Mutations in a minibinder against a Streptomycetaceae DUF3048 domain-containing protein

The target was a DUF3048 domain-containing protein from Streptomycetaceae.

Target sequence: MRARHGVAAAGVAGALALAAACTGSGGGAGPSPSTATTPPPGSPSVLTGKPGAAGKVLAVKIDNVGPARPATGLNDADLVYGIEVEGGLSRLMAVFDTNHLPAAVGPVRSARETDLQLLAQYNRPALAFSGAQSQLLPVIKADKSIVPVTGTGAFFRNPDRRAPHNEFLHTKGAADGAGIAKDIGLRFSAKAPAGGAAGTSATAAMPSARFSFTWNGTRYRVAMDGSASPWTTDNVIIQHVQVKESRFHSRTGFVPFSQTVGSGAATVLRDGKAYRAHWNRPSESAGTSYTLDGGAAATLHPGRTWIILEP

Starting binder: MKLEFLAKFELSANAAEILKNDPDVTIDSIEEGPDYEIYTFEYDGKKYVAYIFYKDGKNSSTVTLYRRI

The two are predicted to dock like this:
Amino acid sequence: MRARHGVAAAGVAGALALAAACTGSGGGAGPSPSTATTPPPGSPSVLTGKPGAAGKVLAVKIDNVGPARPATGLNDADLVYGIEVEGGLSRLMAVFDTNHLPAAVGPVRSARETDLQLLAQYNRPALAFSGAQSQLLPVIKADKSIVPVTGTGAFFRNPDRRAPHNEFLHTKGAADGAGIAKDIGLRFSAKAPAGGAAGTSATAAMPSARFSFTWNGTRYRVAMDGSASPWTTDNVIIQHVQVKESRFHSRTGFVPFSQTVGSGAATVLRDGKAYRAHWNRPSESAGTSYTLDGGAAATLHPGRTWIILEP
Amino acid sequence: MKLEFLAKFELSANAAEILKNDPDVTIDSIEEGPDYEIYTFEYDGKKYVAYIFYKDGKNSSTVTLYRRI
Repeated sequence: MRARHGVAAAGVAGALALAAACTGSGGGAGPSPSTATTPPPGSPSVLTGKPGAAGKVLAVKIDNVGPARPATGLNDADLVYGIEVEGGLSRLMAVFDTNHLPAAVGPVRSARETDLQLLAQYNRPALAFSGAQSQLLPVIKADKSIVPVTGTGAFFRNPDRRAPHNEFLHTKGAADGAGIAKDIGLRFSAKAPAGGAAGTSATAAMPSARFSFTWNGTRYRVAMDGSASPWTTDNVIIQHVQVKESRFHSRTGFVPFSQTVGSGAATVLRDGKAYRAHWNRPSESAGTSYTLDGGAAATLHPGRTWIILEP
Repeated sequence: MKLEFLAKFELSANAAEILKNDPDVTIDSIEEGPDYEIYTFEYDGKKYVAYIFYKDGKNSSTVTLYRRI
């Protein structure tokens, strides 16, 4: 059991060997199920603008450090959010219409306070996550605006991946308690807005993470930290947000809490073009609108959207 | 934040309780999940991250220890 390493590693390993074993665990509250009126058949999805009304909503927290990449299932998502976490690193939140789920998705990772504010604009979505900071975890489990999904039999450790980046979710049934998708403020049109600039490449950055988007003639390809990925998207929104310290922070470290209520600048990319836009979300329960100069909606191409919450 | 790998080892014990009860360890934060915990802590003026994975309850732990730079 004793390891021979540098001063700090040897000291900590020695301490671990000497202490008495004790057990501790936290309990969680069960989610409240919620359902909403099903839209008529053939209605466009409020999440993608494609034919076919969206069903329930499953949001999954996805690990995005280099050893965790590439995540499975992101090309089946309706939306992917890029979100800053500790150390200026990025984490993803993939949002699925339950009518179009991949069989599995992952690697699943821990939730943050940003996730709760962001998801409050949805209708009680399921949030699948691996865990959370110890003071945040009971807040997530008690939050009535979501259906928390953690610690269920739907999670598994994928043997094809290395710990700690190997937790995955079987998606079938994972969002059974979730509400039906509602309008979250996105607007879609096959015809691009007038007046776009050239937008065949773009970047978004966090202090220790970089997203790159390159138009390939059909979709944007996503690269992370200079490395290509298998991920593609029809639309990119780079949404400039203020970042404050989370209430659920480490003793000595900064934990980002990206502000998604309020307003600010955005860039919308579609069809190889870039549009200067403004985002507005007046309250936690409200959706987020994206408008061009002059007030017209910054309409998206029907399909998948990546939204990067850029500090 | 960069993590430098230091050690990986297994204990027939609850590693989290060992860290919490060590008077020379100052806990910065804890992340909890159903089968794991992650401890960020200080020891001898330096910062560390311990990934603790449990099997068959908390009577057995696999610990991966990093130095945080």

All structures were computed models, and all binding outcomes were predictions rather than measurements.

The first candidate carried I30->V and was predicted to bind about as well as the starting design. Binder residue 30, in the second strand, made a backbone-to-backbone hydrogen bond with target S134 whether it was isoleucine or valine. Both suit a strand, and a main-chain bond presumably had little need of the extra methyl group. The starting design remained the parent sequence.

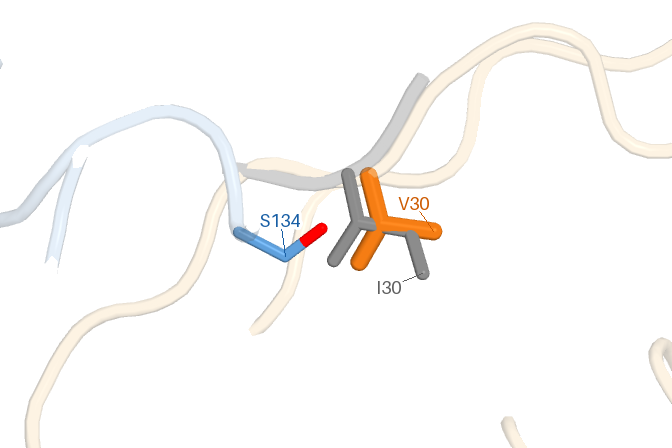
I30->V beside target S134, with the old side chain gray, the new one orange and the target blue. Dashes in these pictures mark polar contacts in a single prediction; the text goes by what most predictions agree on, which may be fewer bonds.

With G33->S and Y36->F together, predicted binding was severely impaired. In the parent sequence, loop residue G33 had grazed target S130 and G131, while Y36, in the third strand, had packed against S130 and hydrogen-bonded to it. The candidate could not be placed reliably on the target. Losing the tyrosine hydroxyl or the glycine's flexibility could each have been responsible.

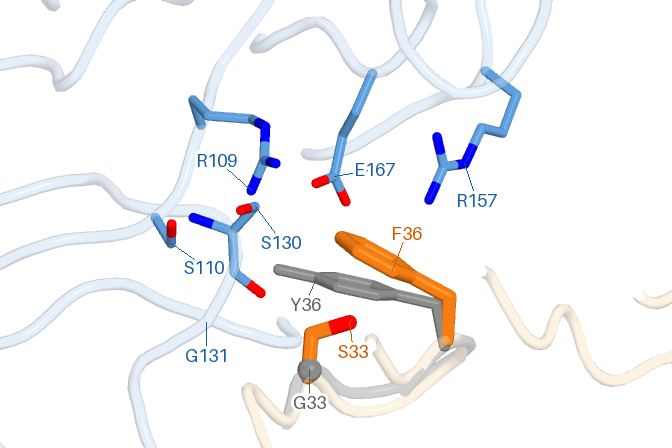
G33->S and Y36->F overlaid on the earlier pose, near target S130, G131 and R157.

The candidate combining I18->M, E32->H, Y43->K and V63->M was dropped, with far worse predicted binding and no dependable pose. Binder I18 had rested against target L16 and A19, Y43 against G11 and V12, and V63 lightly against L16. Binder E32 had paired its backbone with target A132 and leaned on S134. Lysine seemed a poor match for the nonpolar surface at target V12, but no single mutation could be blamed.

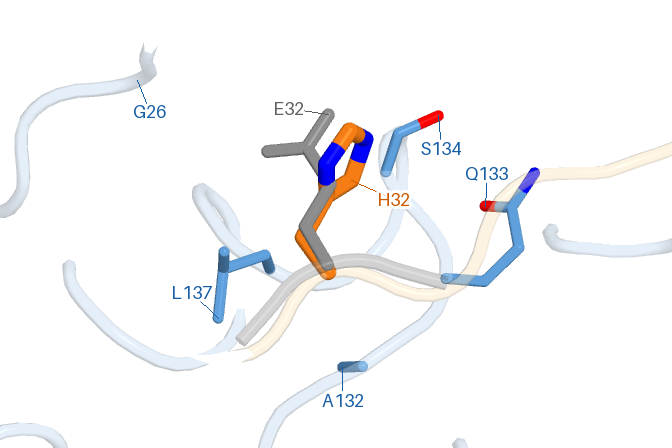
E32->H superimposed on the earlier pose, near target A132, Q133 and S134.

Judged against the parent sequence, M1->K weakened predicted binding. The binder's N-terminal methionine had made no persistent contact with the target, and the lysine version yielded no trustworthy complex, so the contacts did not explain the loss.

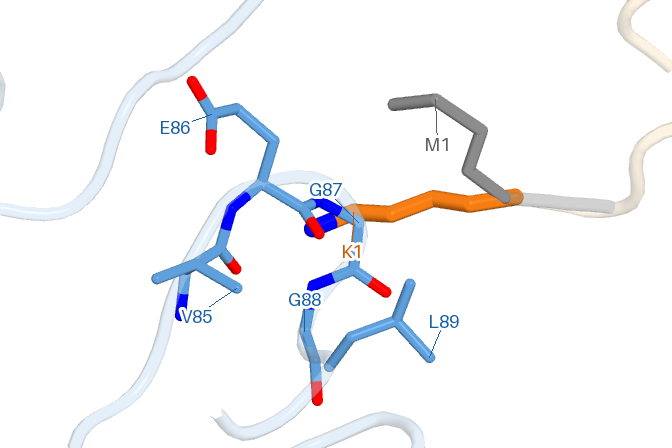
M1->K placed on the earlier pose, with target V85 through L89.

Predicted affinity for E17->S showed no real departure from the parent sequence, which was retained. Neither glutamate nor serine at this position in the binder's helix engaged the target steadily, consistent with the charge being dispensable there.

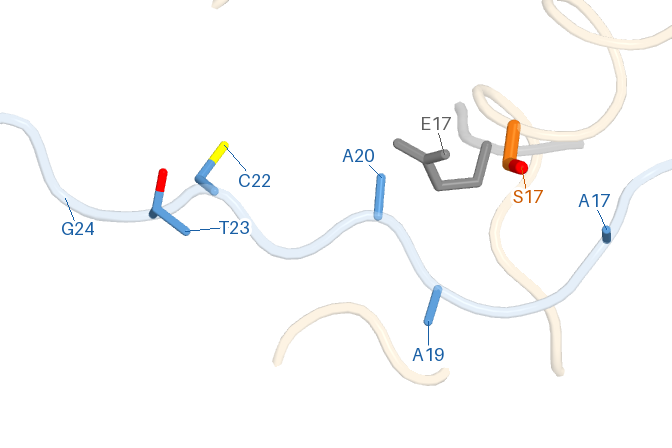
E17->S with target A17, A19, A20 and C22.

For the candidate with D28->L, E31->D, Y51->R and F53->W, the modelled interface was far worse, and no reliable pose emerged. Binder D28 had hydrogen-bonded to target T252 and the backbone of R251. Binder E31 had formed salt bridges with target R109 and R112 and a hydrogen bond with S110, while the fourth strand's Y51 and F53 had lain against target P164. A shorter aspartate might have fallen short of the arginines, although removing the carboxylate at 28 or disturbing the aromatic pair could have mattered as much.

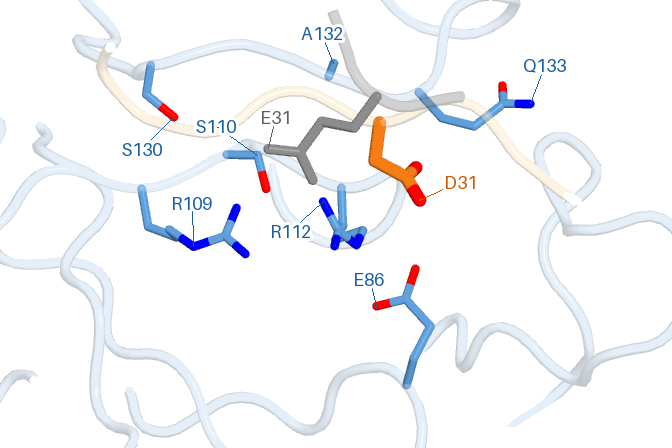
E31->D overlaid on the earlier pose, among target R109, S110, R112 and A132.

Under S29->N and F41->D, predicted binding was again badly impaired, leaving the binder's placement uncertain. Binder S29 had sat against target S250, and F41, in the third strand, against target V12. Exchanging an aromatic ring for a charge plausibly spoiled hydrophobic packing, though that mutation was not tested alone.

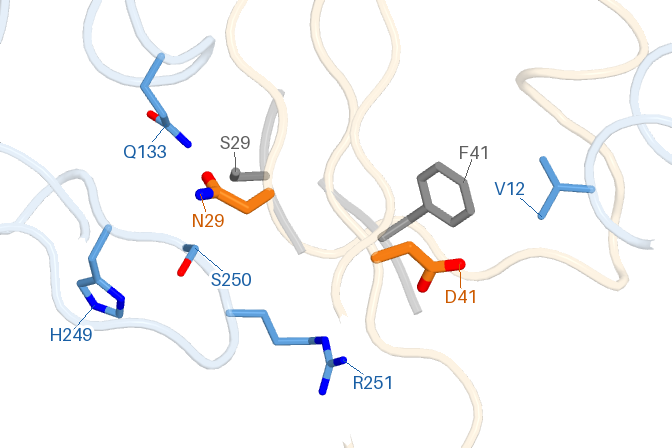
S29->N and F41->D superimposed on the earlier pose, with target V12, Q133 and S250.

The I18->F and K47->L candidate was a keeper, predicted to bind better, and became the parent sequence. In the binder's helix, I18 had reached target L16 and A19, whereas F18 spread across A15 through A19. Binder Y43 also gained contact with target A8. In the fourth strand, K47 had brushed target T252, and L47 made no lasting contact. A broad ring seemed well suited to that alanine- and leucine-rich stretch, but the gain belonged to the pair.

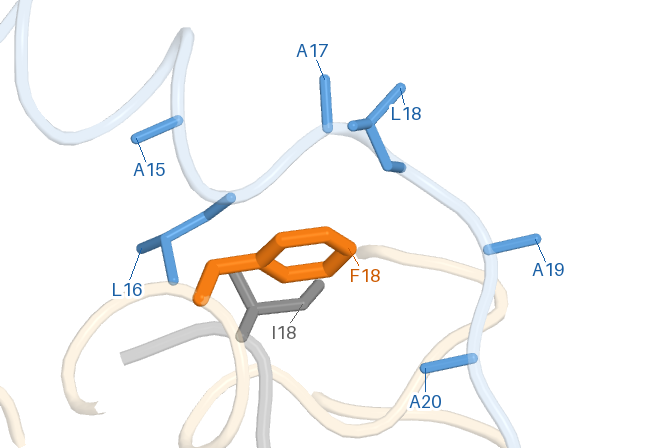
I18->F alongside target A15 through A20.

Compared with this new parent sequence, P34->A conferred better predicted binding and was carried forward. The binder's loop proline had packed against target G151, while alanine only skimmed S130 and G151, and binder A13 lost its contact with target A19. Those contacts offered no obvious explanation. Releasing proline's backbone constraint may have let the loop settle more comfortably.

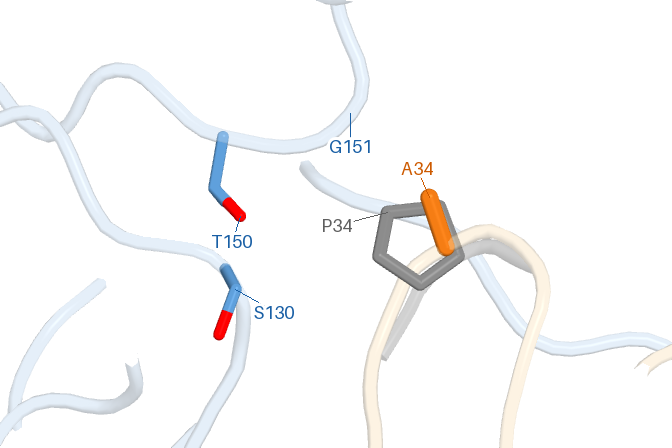
P34->A near target S130, T150 and G151.

Predicted affinity with A7->K, K8->S, S12->K and S29->D improved over the parent sequence, and all four were kept. Binder D29 preserved the serine's packing against target S250 and added a hydrogen bond to Q133, whose amide can donate to a carboxylate. Binder A7 had lightly touched target A9, but none of the new residues at 7, 8 and 12 held a steady contact in this model. The added bond was the most visible explanation, though it was not isolated.

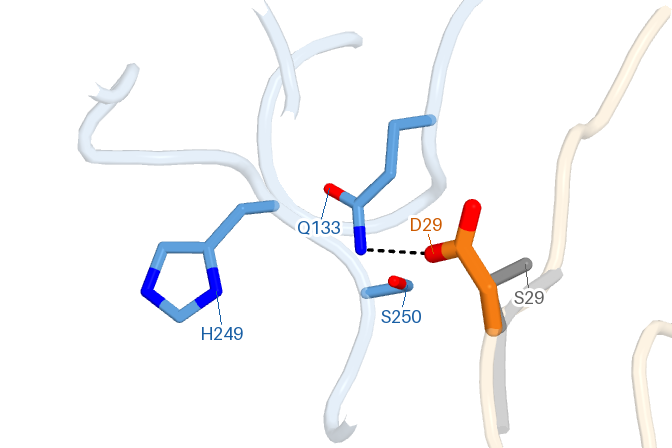
S29->D with target Q133, H249 and S250.

For the D24->N and E32->Q candidate, the interface was predicted to bind better, making it the parent sequence. Binder loop position 24 had no stable target contact before or after. Q32 kept the glutamate's backbone bond to target A132 and its packing against S134, although the overall pose shifted. Each mutation replaced a negative charge with a similarly sized amide, which may have helped, but their contacts did not reveal why.

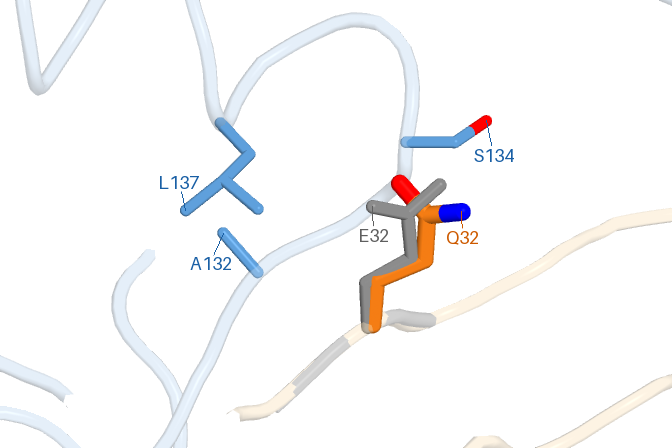
E32->Q near target A132, S134 and L137, with the old binder overlaid on the new pose.

Under F18->L, predicted binding was essentially preserved, and the parent sequence stayed. Binder F18 had by then been resting on target A15 and L16, and leucine lost that contact as the pose moved. This cautioned against crediting the earlier gain to the aromatic ring alone.

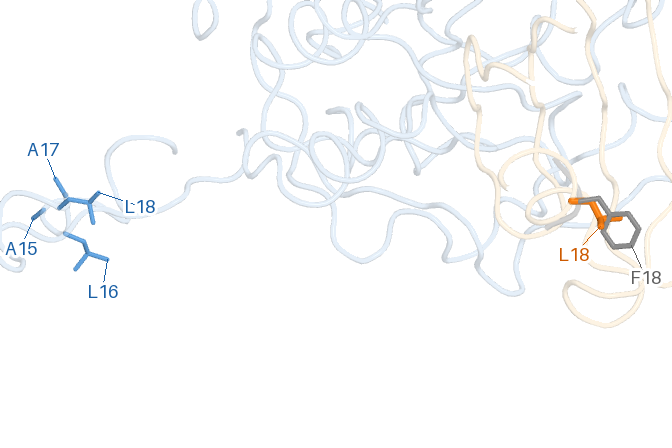
Binder F18->L beside target A15, L16, A17 and L18.

The T26->K candidate brought neither gain nor loss in predicted binding and was not adopted. In the binder's second strand, threonine had only just reached target R251, while lysine packed against it in a shifted pose. Bringing two positive side chains together may have offset the extra packing.

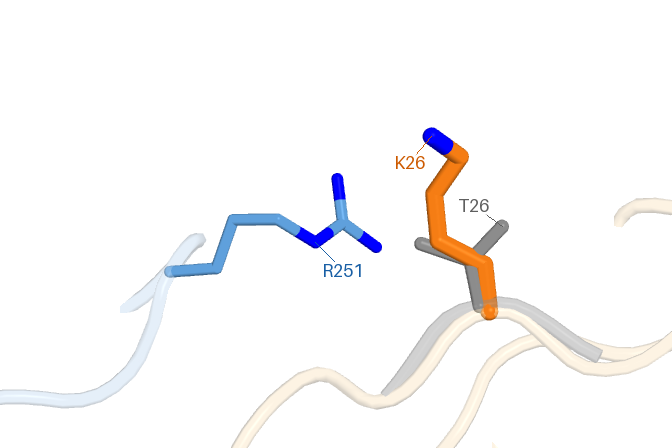
T26->K beside target R251, with the old binder overlaid on the new pose.

Set against the parent sequence, Y36->D with Y51->W greatly diminished predicted binding. Binder D36 traded the tyrosine's hydrogen bond and packing at target S130 for a salt bridge with R157. Binder W51 kept contact with target P164 and reached R109, the pose shifted, and binder E31 gained contact with target Q133. The new interactions apparently could not compensate for losing Y36, accommodating a bulkier ring at 51, or both.

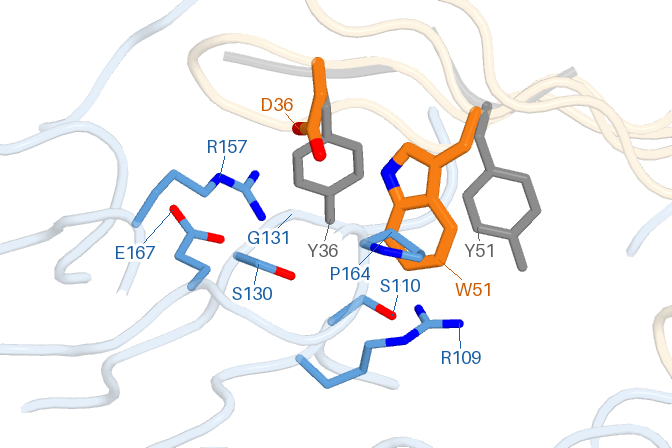
Y36->D and Y51->W among target R109, S130, R157 and P164.

The best design was therefore the one reached with D24->N and E32->Q, which also carried A7->K, K8->S, S12->K, I18->F, S29->D, P34->A and K47->L. It was predicted to bind far better than the start, with a confidently modelled interface.

Final binder: MKLEFLKSFELKANAAEFLKNDPNVTIDDIEQGADYEIYTFEYDGKLYVAYIFYKDGKNSSTVTLYRRI

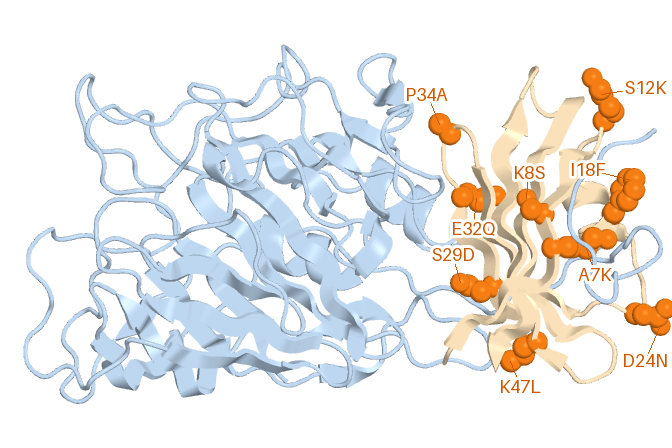
The whole final complex, with the target pale blue, the binder pale orange and side chains that differ from the start shown as orange spheres.

Overall, the predictions favored a binder whose second strand anchored the interface, with backbone hydrogen bonds from positions 28, 30 and 32 to target R251, S134 and A132. Along it, the best design placed aspartate at 28 for target T252, aspartate at 29 for Q133, and glutamate at 31 for R109, R112 and S110. Isoleucine or valine served at 30, neutral glutamine suited 32, and alanine was preferred to proline at 34. Beyond these, binder D35 formed a salt bridge with target R157, Y36 offered a ring and hydroxyl to target S130, and aromatic Y51 and F53 covered target P164. Hydrophobic binder residues 18 and 19 met target L16, although 18 did not need to be aromatic.

The predictions disfavored lysine at binder position 1, as well as candidates that replaced Y36, altered D28 and E31 along with the aromatic pair, or put charges at 41 or 43. Except for M1->K, those losses came from combined mutations, so they marked changes to treat cautiously without establishing the cost of each.